Scientist: The target is a hydrolase from Bacillota, possibly one domain of it: MKKLTLKAEDTVLLVIDLQEKLMKAMKDRERVYKNTALLLETAKQFDIPVIVTEQYPRGLGKTVPEVAEHLAEHSCVEKTSFSACTPDFNSVLGDTKRRSVIVTGSETHICVFQTVRDLVEDGFQVYVPRDAVCSRTDENYENALELMRLAGAVVTNTETVVFDLLKQSGTPQFKAISPLVK

The starting minibinder is: SRARDEVRSLAERMRARFREQGSADDLDNAELLQDVIEDVEVLPLAIIYYIVILIGTKADVAEFREIMRQN

In silico complex, binder last:
């Protein structure tokens, strides 16, 4: 059994398709923006690489401002497949040399689920903070969480992930991030 | 192509609803579908169908399902 311990030096943060025209349909979008923003700010403190995907951004728009304003150095991969695991994405991810992936994004039961399944099959340890993903309906959202757990992903939440990365108080990282946790 | 014609038809219906009712969403969605029309030969049909589900009415989705059945 895996220890379920996140090591910042072995972690990548993945932000899937949080785009303007997709998120208009998502009732839980504000929760996802808030939690993704916290994860992005945490990634800055630990130099965790960030990969952003965009589904057909020419038509569906760019990553929403609420998320984009928290991006620093990152890779952006455009796709026209549901799974993010295209050759371009796999190359970007492979270049990180990292084996743990924290996944945020939409929709939980489509692009998120198919990406998570592919990543687990490829040997990654995948963490899905349930409050950083959403779908248009609760039924699809809940079903997808169960499927991702069955596939071998760790279904967790944002605060658990953040504090597991922080480890202890008194560090520069803790001082920077703890005021943002509410 | 058949997908192009059906997306064009949907875009025209959205433009017509905009002219009649003034909904900004109908105009924005018609503009999205114009991009889809321009890219129809390189977009996977599944992505086009997902976009129709995302922005279309129940009737719009039902009409587009016939295209999927033929492909």
């Amino acid at each position: 059994m895996k220890k379920l311990t996140l090591k910042a030096e072995d972690t990548v943060l993945l932000v899937i398709d949080l785009q303007e025209k997709l998120m208009k349909a998502m009732k839980d979008r504000e929760r996802v923006y808030k939690n993704t923003a916290l994860l992005l700010e945490t990634a800055k403190q630990f130099d965790i690489p960030v990969i952003v995907t965009e589904q057909y951004p020419r038509g569906l728009g760019k990553t929403v401002p609420e998320v984009a304003e928290h991006l620093a150095e990152h890779s952006c991969v455009e796709k026209t497949s549901f799974s993010a695991c295209t050759p371009d994405f796999n190359s970007v991810l492979g270049d990180t040399k990292r084996r743990s992936v924290i996944v945020t994004g939409s929709e939980t039961h489509i692009c998120v689920f198919q990406t998570v399944r592919d990543l687990v099959e490829d040997g990654f340890q995948v963490y899905v903070p349930r409050d950083a993903v959403c779908s248009r309906t609760d039924e699809n959202y809940e079903n997808a969480l169960e499927l991702m757990r069955l596939a071998g992903a760790v279904v967790t939440n944002t605060e658990t992930v953040v504090f597991d990365l922080l480890k202890q108080s008194g560090t520069p990282q803790f001082k920077a991030i703890s005021p943002l946790v509410k | 192509s058949r997908a192009r014609d059906e997306v064009r038809s949907l875009a025209e219906r959205m433009r017509a609803r905009f002219r009649e009712q003034g909904s900004a969403d109908d105009l924005d969605n018609a503009e999205l579908l114009q991009d889809v029309i321009e890219d129809v030969e390189v977009l996977p049909l599944a992505i086009i169908y997902y976009i129709v589900i995302l922005i279309g009415t129940k009737a719009d989705v039902a009409e587009f399902r016939e295209i999927m059945r033929q492909n």

How does it sit?

Colleague: All the structures and outcomes here are computed predictions, unverified by measurement. The binder's second helix runs along target Lys21, Lys24, Tyr56 and Arg58. The following loop rests against target Thr80, and the third helix covers target Leu22, Phe82 and Ile110.

Scientist: Would you keep or drop a mutant with glutamine 21 to arginine and isoleucine 53 to threonine?

Colleague: Keep it; predicted binding improves, so it becomes the parent sequence. Binder Ile53 only grazes target Arg136, whereas Thr53 hydrogen-bonds to it and neighbouring Leu54 gains packing there. Binder Arg21 makes no steady contact, so threonine is the likelier contributor, though neither is tested alone.

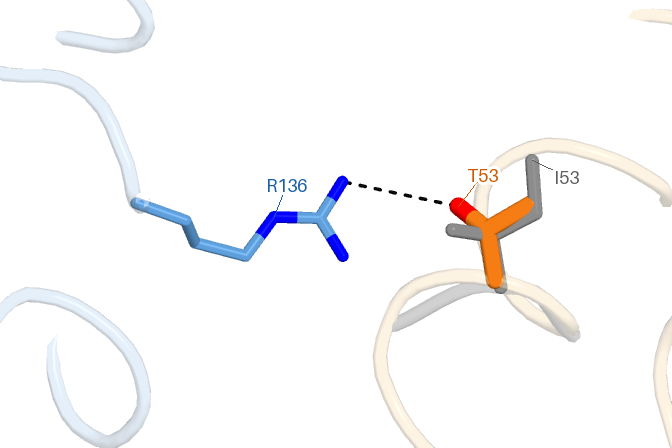
Isoleucine 53 to threonine beside target Arg136, with the old side chain gray, the new orange and the target blue. Here and below, any dashes link polar atoms that lie close in one sampled model; the discussion ignores those that don't recur across predictions.

Scientist: Is leucine 32 to phenylalanine with proline 44 to leucine stronger or weaker than that parent sequence?

Colleague: Far weaker, in the prediction. Binder Phe32 adds target Leu60 to its contacts, but Leu44 largely loses proline's contact with target Thr80, and adjacent Leu43 loses its own. Proline's rigidity may shape this loop.

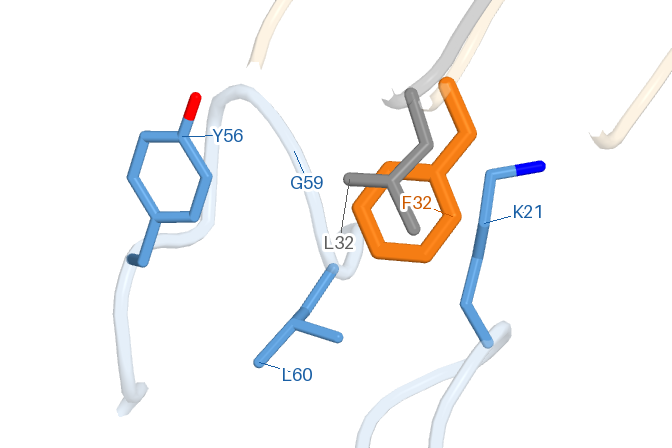
Leucine 32 to phenylalanine near target Lys21, Gly59 and Leu60.

Scientist: Before I order aspartate 35 to valine with aspartate 39 to tryptophan, does it hurt binding?

Colleague: Yes, predicted binding suffers badly. Both aspartates form salt bridges with target Arg58 and hydrogen bonds with target Tyr56. Their hydrophobic replacements offer only packing, and binder Glu38 loses its salt bridge too.

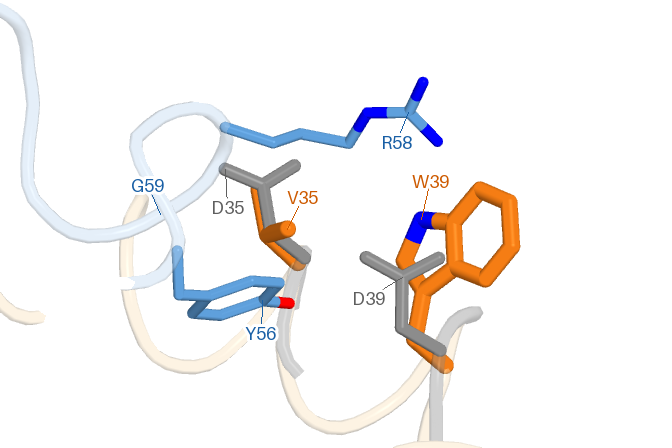
Aspartate 35 to valine and aspartate 39 to tryptophan near target Tyr56 and Arg58.

Scientist: If isoleucine 51 to tyrosine were made, would it bind more strongly or weakly?

Colleague: Much more weakly, as modelled. Tyrosine keeps contact with target Tyr56 and reaches Leu60, but binder Pro44 and Ala46 lose target Thr80 and Phe82, respectively. The larger ring may displace the helix.

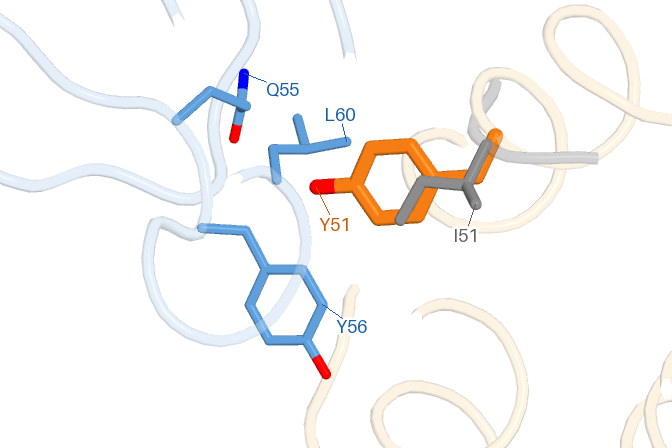
Isoleucine 51 to tyrosine near target Gln55, Tyr56 and Leu60.

Scientist: Keep or drop glutamate 38 to tyrosine with leucine 43 to tyrosine?

Colleague: Drop it; computed binding suffers. Binder Tyr38 trades a salt bridge to target Arg58 for packing, and binder Asp35 also loses its bridge. Binder Tyr43 touches target Tyr56 and Thr80, as leucine does. Either substitution could be responsible.

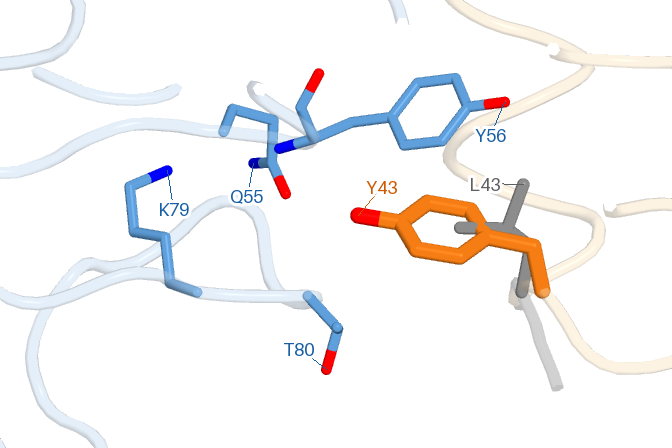
Leucine 43 to tyrosine near target Tyr56 and Thr80.

Scientist: Which describes tyrosine 50 to leucine, stronger or weaker?

Colleague: Neither; predicted binding is equivalent, so the parent sequence stays. Leucine retains target Phe82 but gives up Leu22, Ile110 and the hydrogen bond to Glu107. Those contacts may be dispensable, or offset by new packing elsewhere.

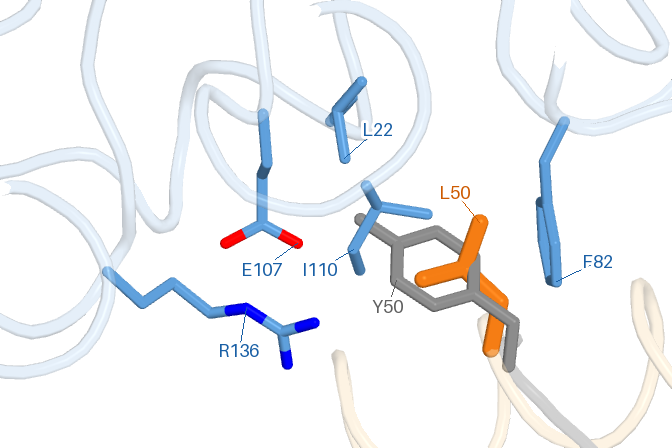
Tyrosine 50 to leucine near target Leu22, Phe82, Glu107 and Ile110.

Scientist: Does leucine 32 to asparagine with tyrosine 50 to tryptophan hurt?

Colleague: Yes, binding is expected to suffer. Binder Asn32 swaps packing on target Lys21 for a hydrogen bond and adds another to the backbone of target Arg58. Tryptophan keeps tyrosine's partners and adds target Gln55, Leu60 and Cys111. These richer contacts don't explain the decline.

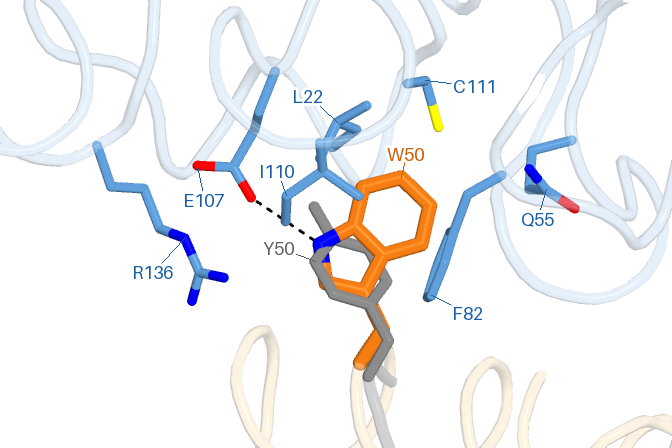
Tyrosine 50 to tryptophan near target Gln55, Phe82, Glu107 and Cys111.

Scientist: Would aspartate 35 to histidine make a stronger or weaker binder?

Colleague: Stronger, by prediction, and it joins the parent sequence. Histidine gives up the salt bridge to target Arg58 but still lies against it, keeps the backbone hydrogen bond to Tyr56 and reaches Gly59. Binder Glu31 also gains a salt bridge with target Lys21. Fit may matter more than charge here.

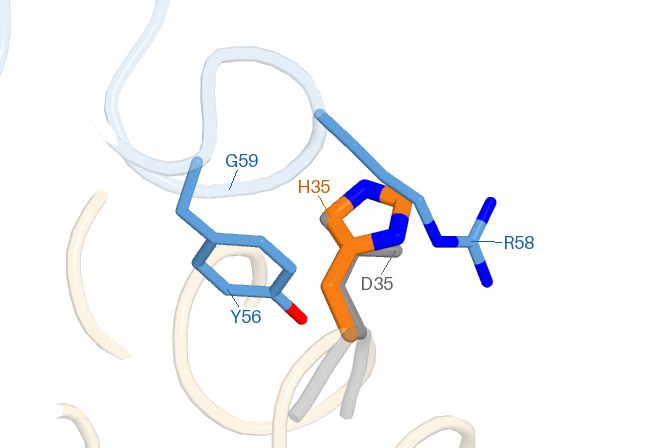
Aspartate 35 to histidine near target Tyr56, Arg58 and Gly59.

Scientist: Would you keep glutamate 31 to aspartate with histidine 35 to valine?

Colleague: Either way; modelled binding hardly shifts, and the parent sequence stands. The shorter aspartate loses the bridge to target Lys21, while valine preserves histidine's contacts. That tolerance suggests binder Trp39 is the main problem in the earlier valine mutant.

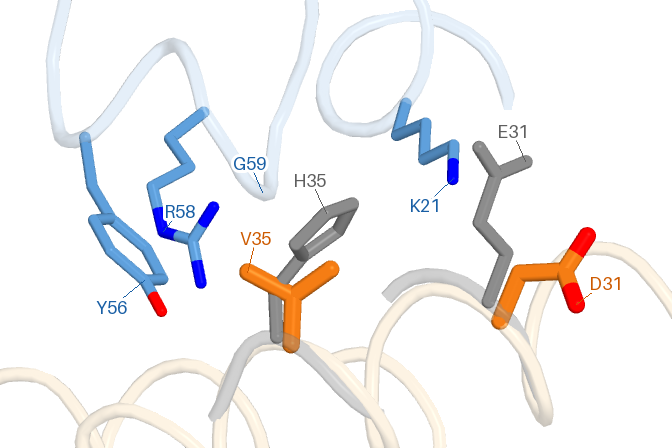
Histidine 35 to valine and glutamate 31 to aspartate near target Lys21, Tyr56 and Arg58.

Scientist: Is leucine 43 to phenylalanine stronger or weaker than the parent sequence?

Colleague: Far weaker, as computed. Both side chains touch target Tyr56 and Thr80, so the contacts explain little. With the earlier tyrosine, it suggests that aromatic rings fit this loop position poorly.

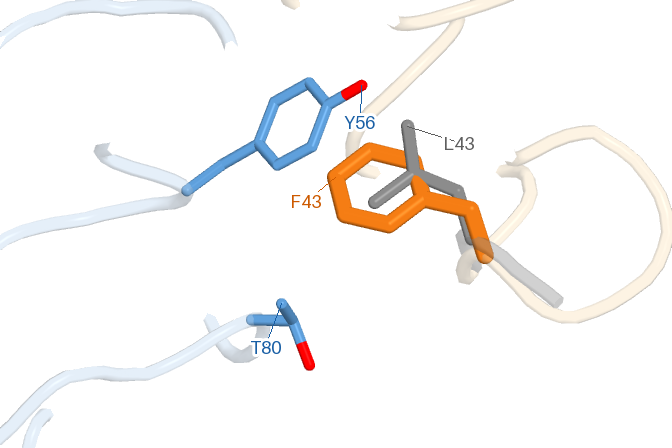
Leucine 43 to phenylalanine near target Tyr56 and Thr80.

Scientist: Before I order proline 44 to glutamine with tyrosine 50 to isoleucine, is there a cost?

Colleague: A large one in predicted binding. The original residues cover target Thr80 and the patch around Phe82. The mutant cannot be placed reliably, so its contacts are unknown.

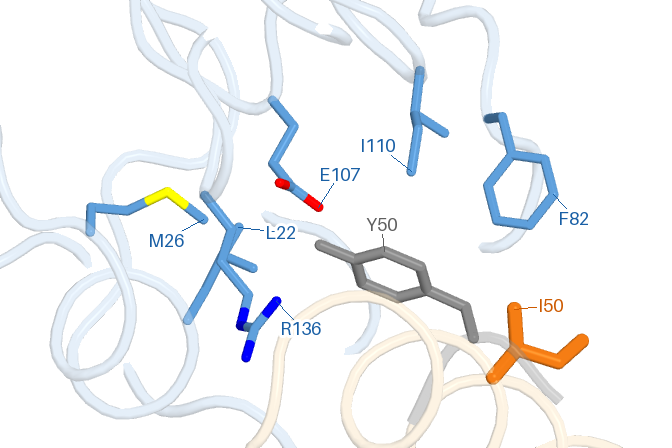
Tyrosine 50 to isoleucine with target Leu22, Phe82, Glu107 and Ile110.

Scientist: If leucine 32 to methionine were made, would you call it stronger or weaker?

Colleague: Neither; it is predicted to be comparable and isn't carried forward. Methionine keeps target Gly59 and Leu60 and adds Lys21. A flexible hydrophobic chain apparently serves as well as leucine.

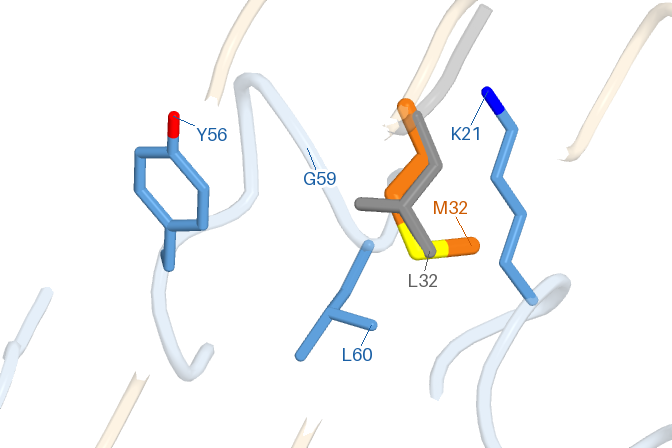
Leucine 32 to methionine near target Lys21, Gly59 and Leu60.

Scientist: Keep or drop alanine 46 to serine with threonine 53 to isoleucine?

Colleague: Drop it; modelled binding weakens. Serine still touches target Phe82, but isoleucine loses the hydrogen bonds to target Arg136, and binder Leu54 loses its packing there. This again points to threonine, though serine may share the blame.

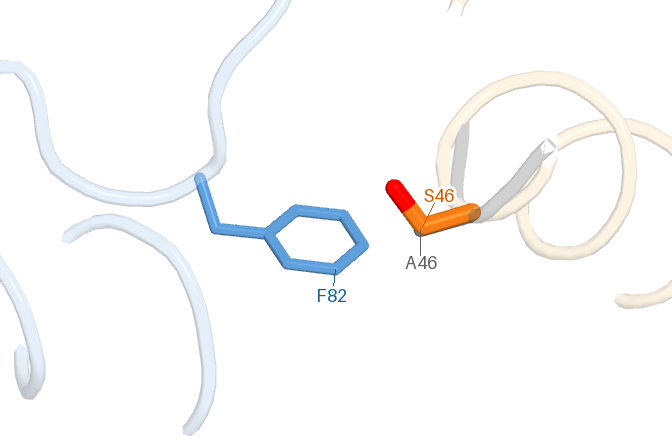
Alanine 46 to serine near target Phe82.

Scientist: Which describes proline 44 to leucine with isoleucine 51 to asparagine, stronger or weaker?

Colleague: Much weaker in the prediction, with no trustworthy placement to read contacts from. Losing the rigid proline at target Thr80 could matter, as could replacing a hydrophobic partner of target Tyr56 with a polar one.

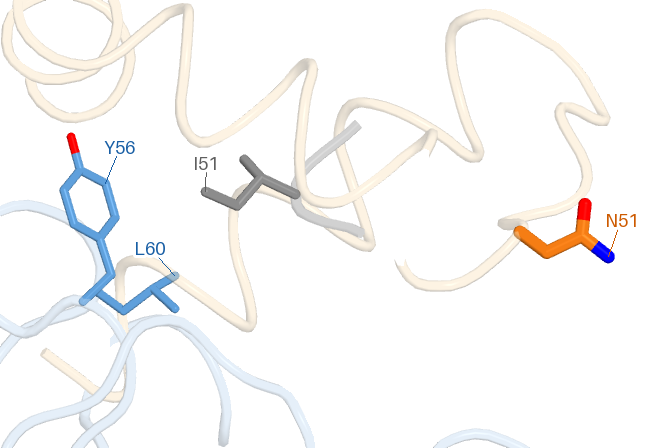
Isoleucine 51 to asparagine near target Tyr56 and Leu60, with the mutant laid onto the parent sequence's pose.

Scientist: Does glutamate 31 to lysine hurt binding?

Colleague: No, it's predicted to be essentially neutral, and the parent sequence stays. The salt bridge to target Lys21 goes, but binder Asp28 forms one instead and Asn29 adds a hydrogen bond, which may compensate.

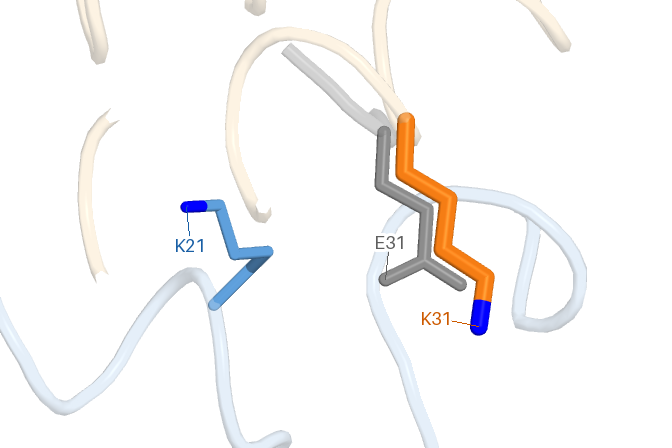
Glutamate 31 to lysine near target Lys21.

Scientist: Would aspartate 28 to glutamine with proline 44 to glutamine come out stronger or weaker?

Colleague: Weaker, as modelled. Binder Gln28 replaces a salt bridge to target Lys24 with a hydrogen bond, and binder Gln44 bonds to the backbone of target Thr80 instead of packing there. Every mutant lacking this proline fares worse, although each carries a second substitution.

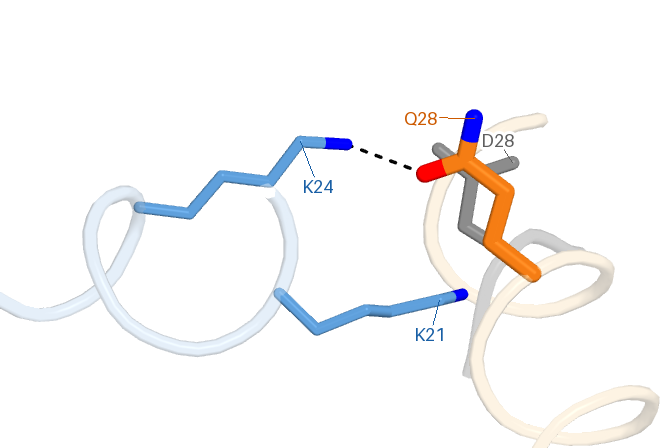
Aspartate 28 to glutamine near target Lys21 and Lys24.

Scientist: Would you keep aspartate 39 to leucine with leucine 54 to methionine?

Colleague: Drop it; predicted binding falls sharply. Binder Leu39 still touches target Tyr56 but loses the hydrogen bond to it and the salt bridge to Arg58. Methionine retains target Leu22 but loses Arg136. The missing aspartate is a plausible cause, though it isn't isolated.

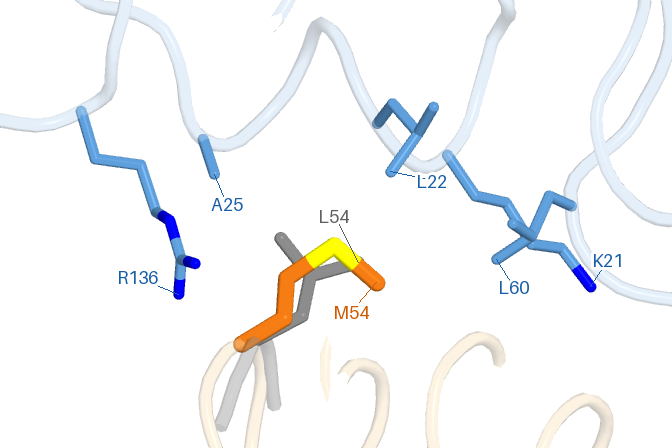
Leucine 54 to methionine near target Leu22 and Arg136.

Scientist: Is glutamate 12 to lysine with aspartate 28 to serine stronger or weaker?

Colleague: Neither; computed binding is equivalent, so it isn't adopted. Binder position 12 has no steady contact either way. Serine loses the bridge to target Lys24 but hydrogen-bonds to Lys21, suggesting that this charge is dispensable.

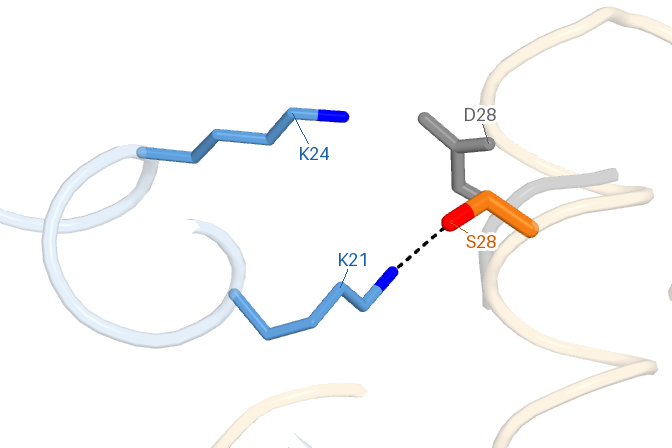
Aspartate 28 to serine near target Lys21 and Lys24.

Scientist: Which design is best overall?

Colleague: The one combining glutamine 21 to arginine, aspartate 35 to histidine and isoleucine 53 to threonine. It is predicted to bind far better than the start, with a confidently modelled interface: SRARDEVRSLAERMRARFRERGSADDLDNAELLQHVIEDVEVLPLAIIYYIVTLIGTKADVAEFREIMRQN

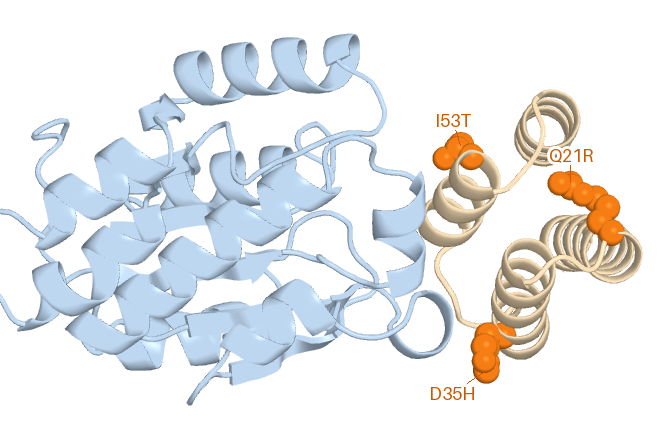
The final complex, with the target pale blue, the binder pale orange and side chains that differ from the start as orange spheres.

Scientist: So what does this target want from a binder?

Colleague: The predictions favor moderately sized aliphatic side chains, binder Leu43 and Ile51, against target Tyr56. Binder Ala46, Ile47 and Leu54 extend that packing across target Phe82 and Leu22. On evidence from paired substitutions, they also favor binder Asp39 bonding to target Tyr56 and Arg58, a rigid Pro44 against target Thr80, and a small polar Thr53 at target Arg136.

Binder position 35 does better with histidine than aspartate, 32 accepts leucine or methionine, and 50 accepts tyrosine or leucine, while the acids at 28 and 31 look optional. The predictions argue against aromatic rings at 43 and 51 and, less directly, against hydrophobic residues at 39 or replacing the loop proline. Extra contacts alone are no sign of stronger predicted binding.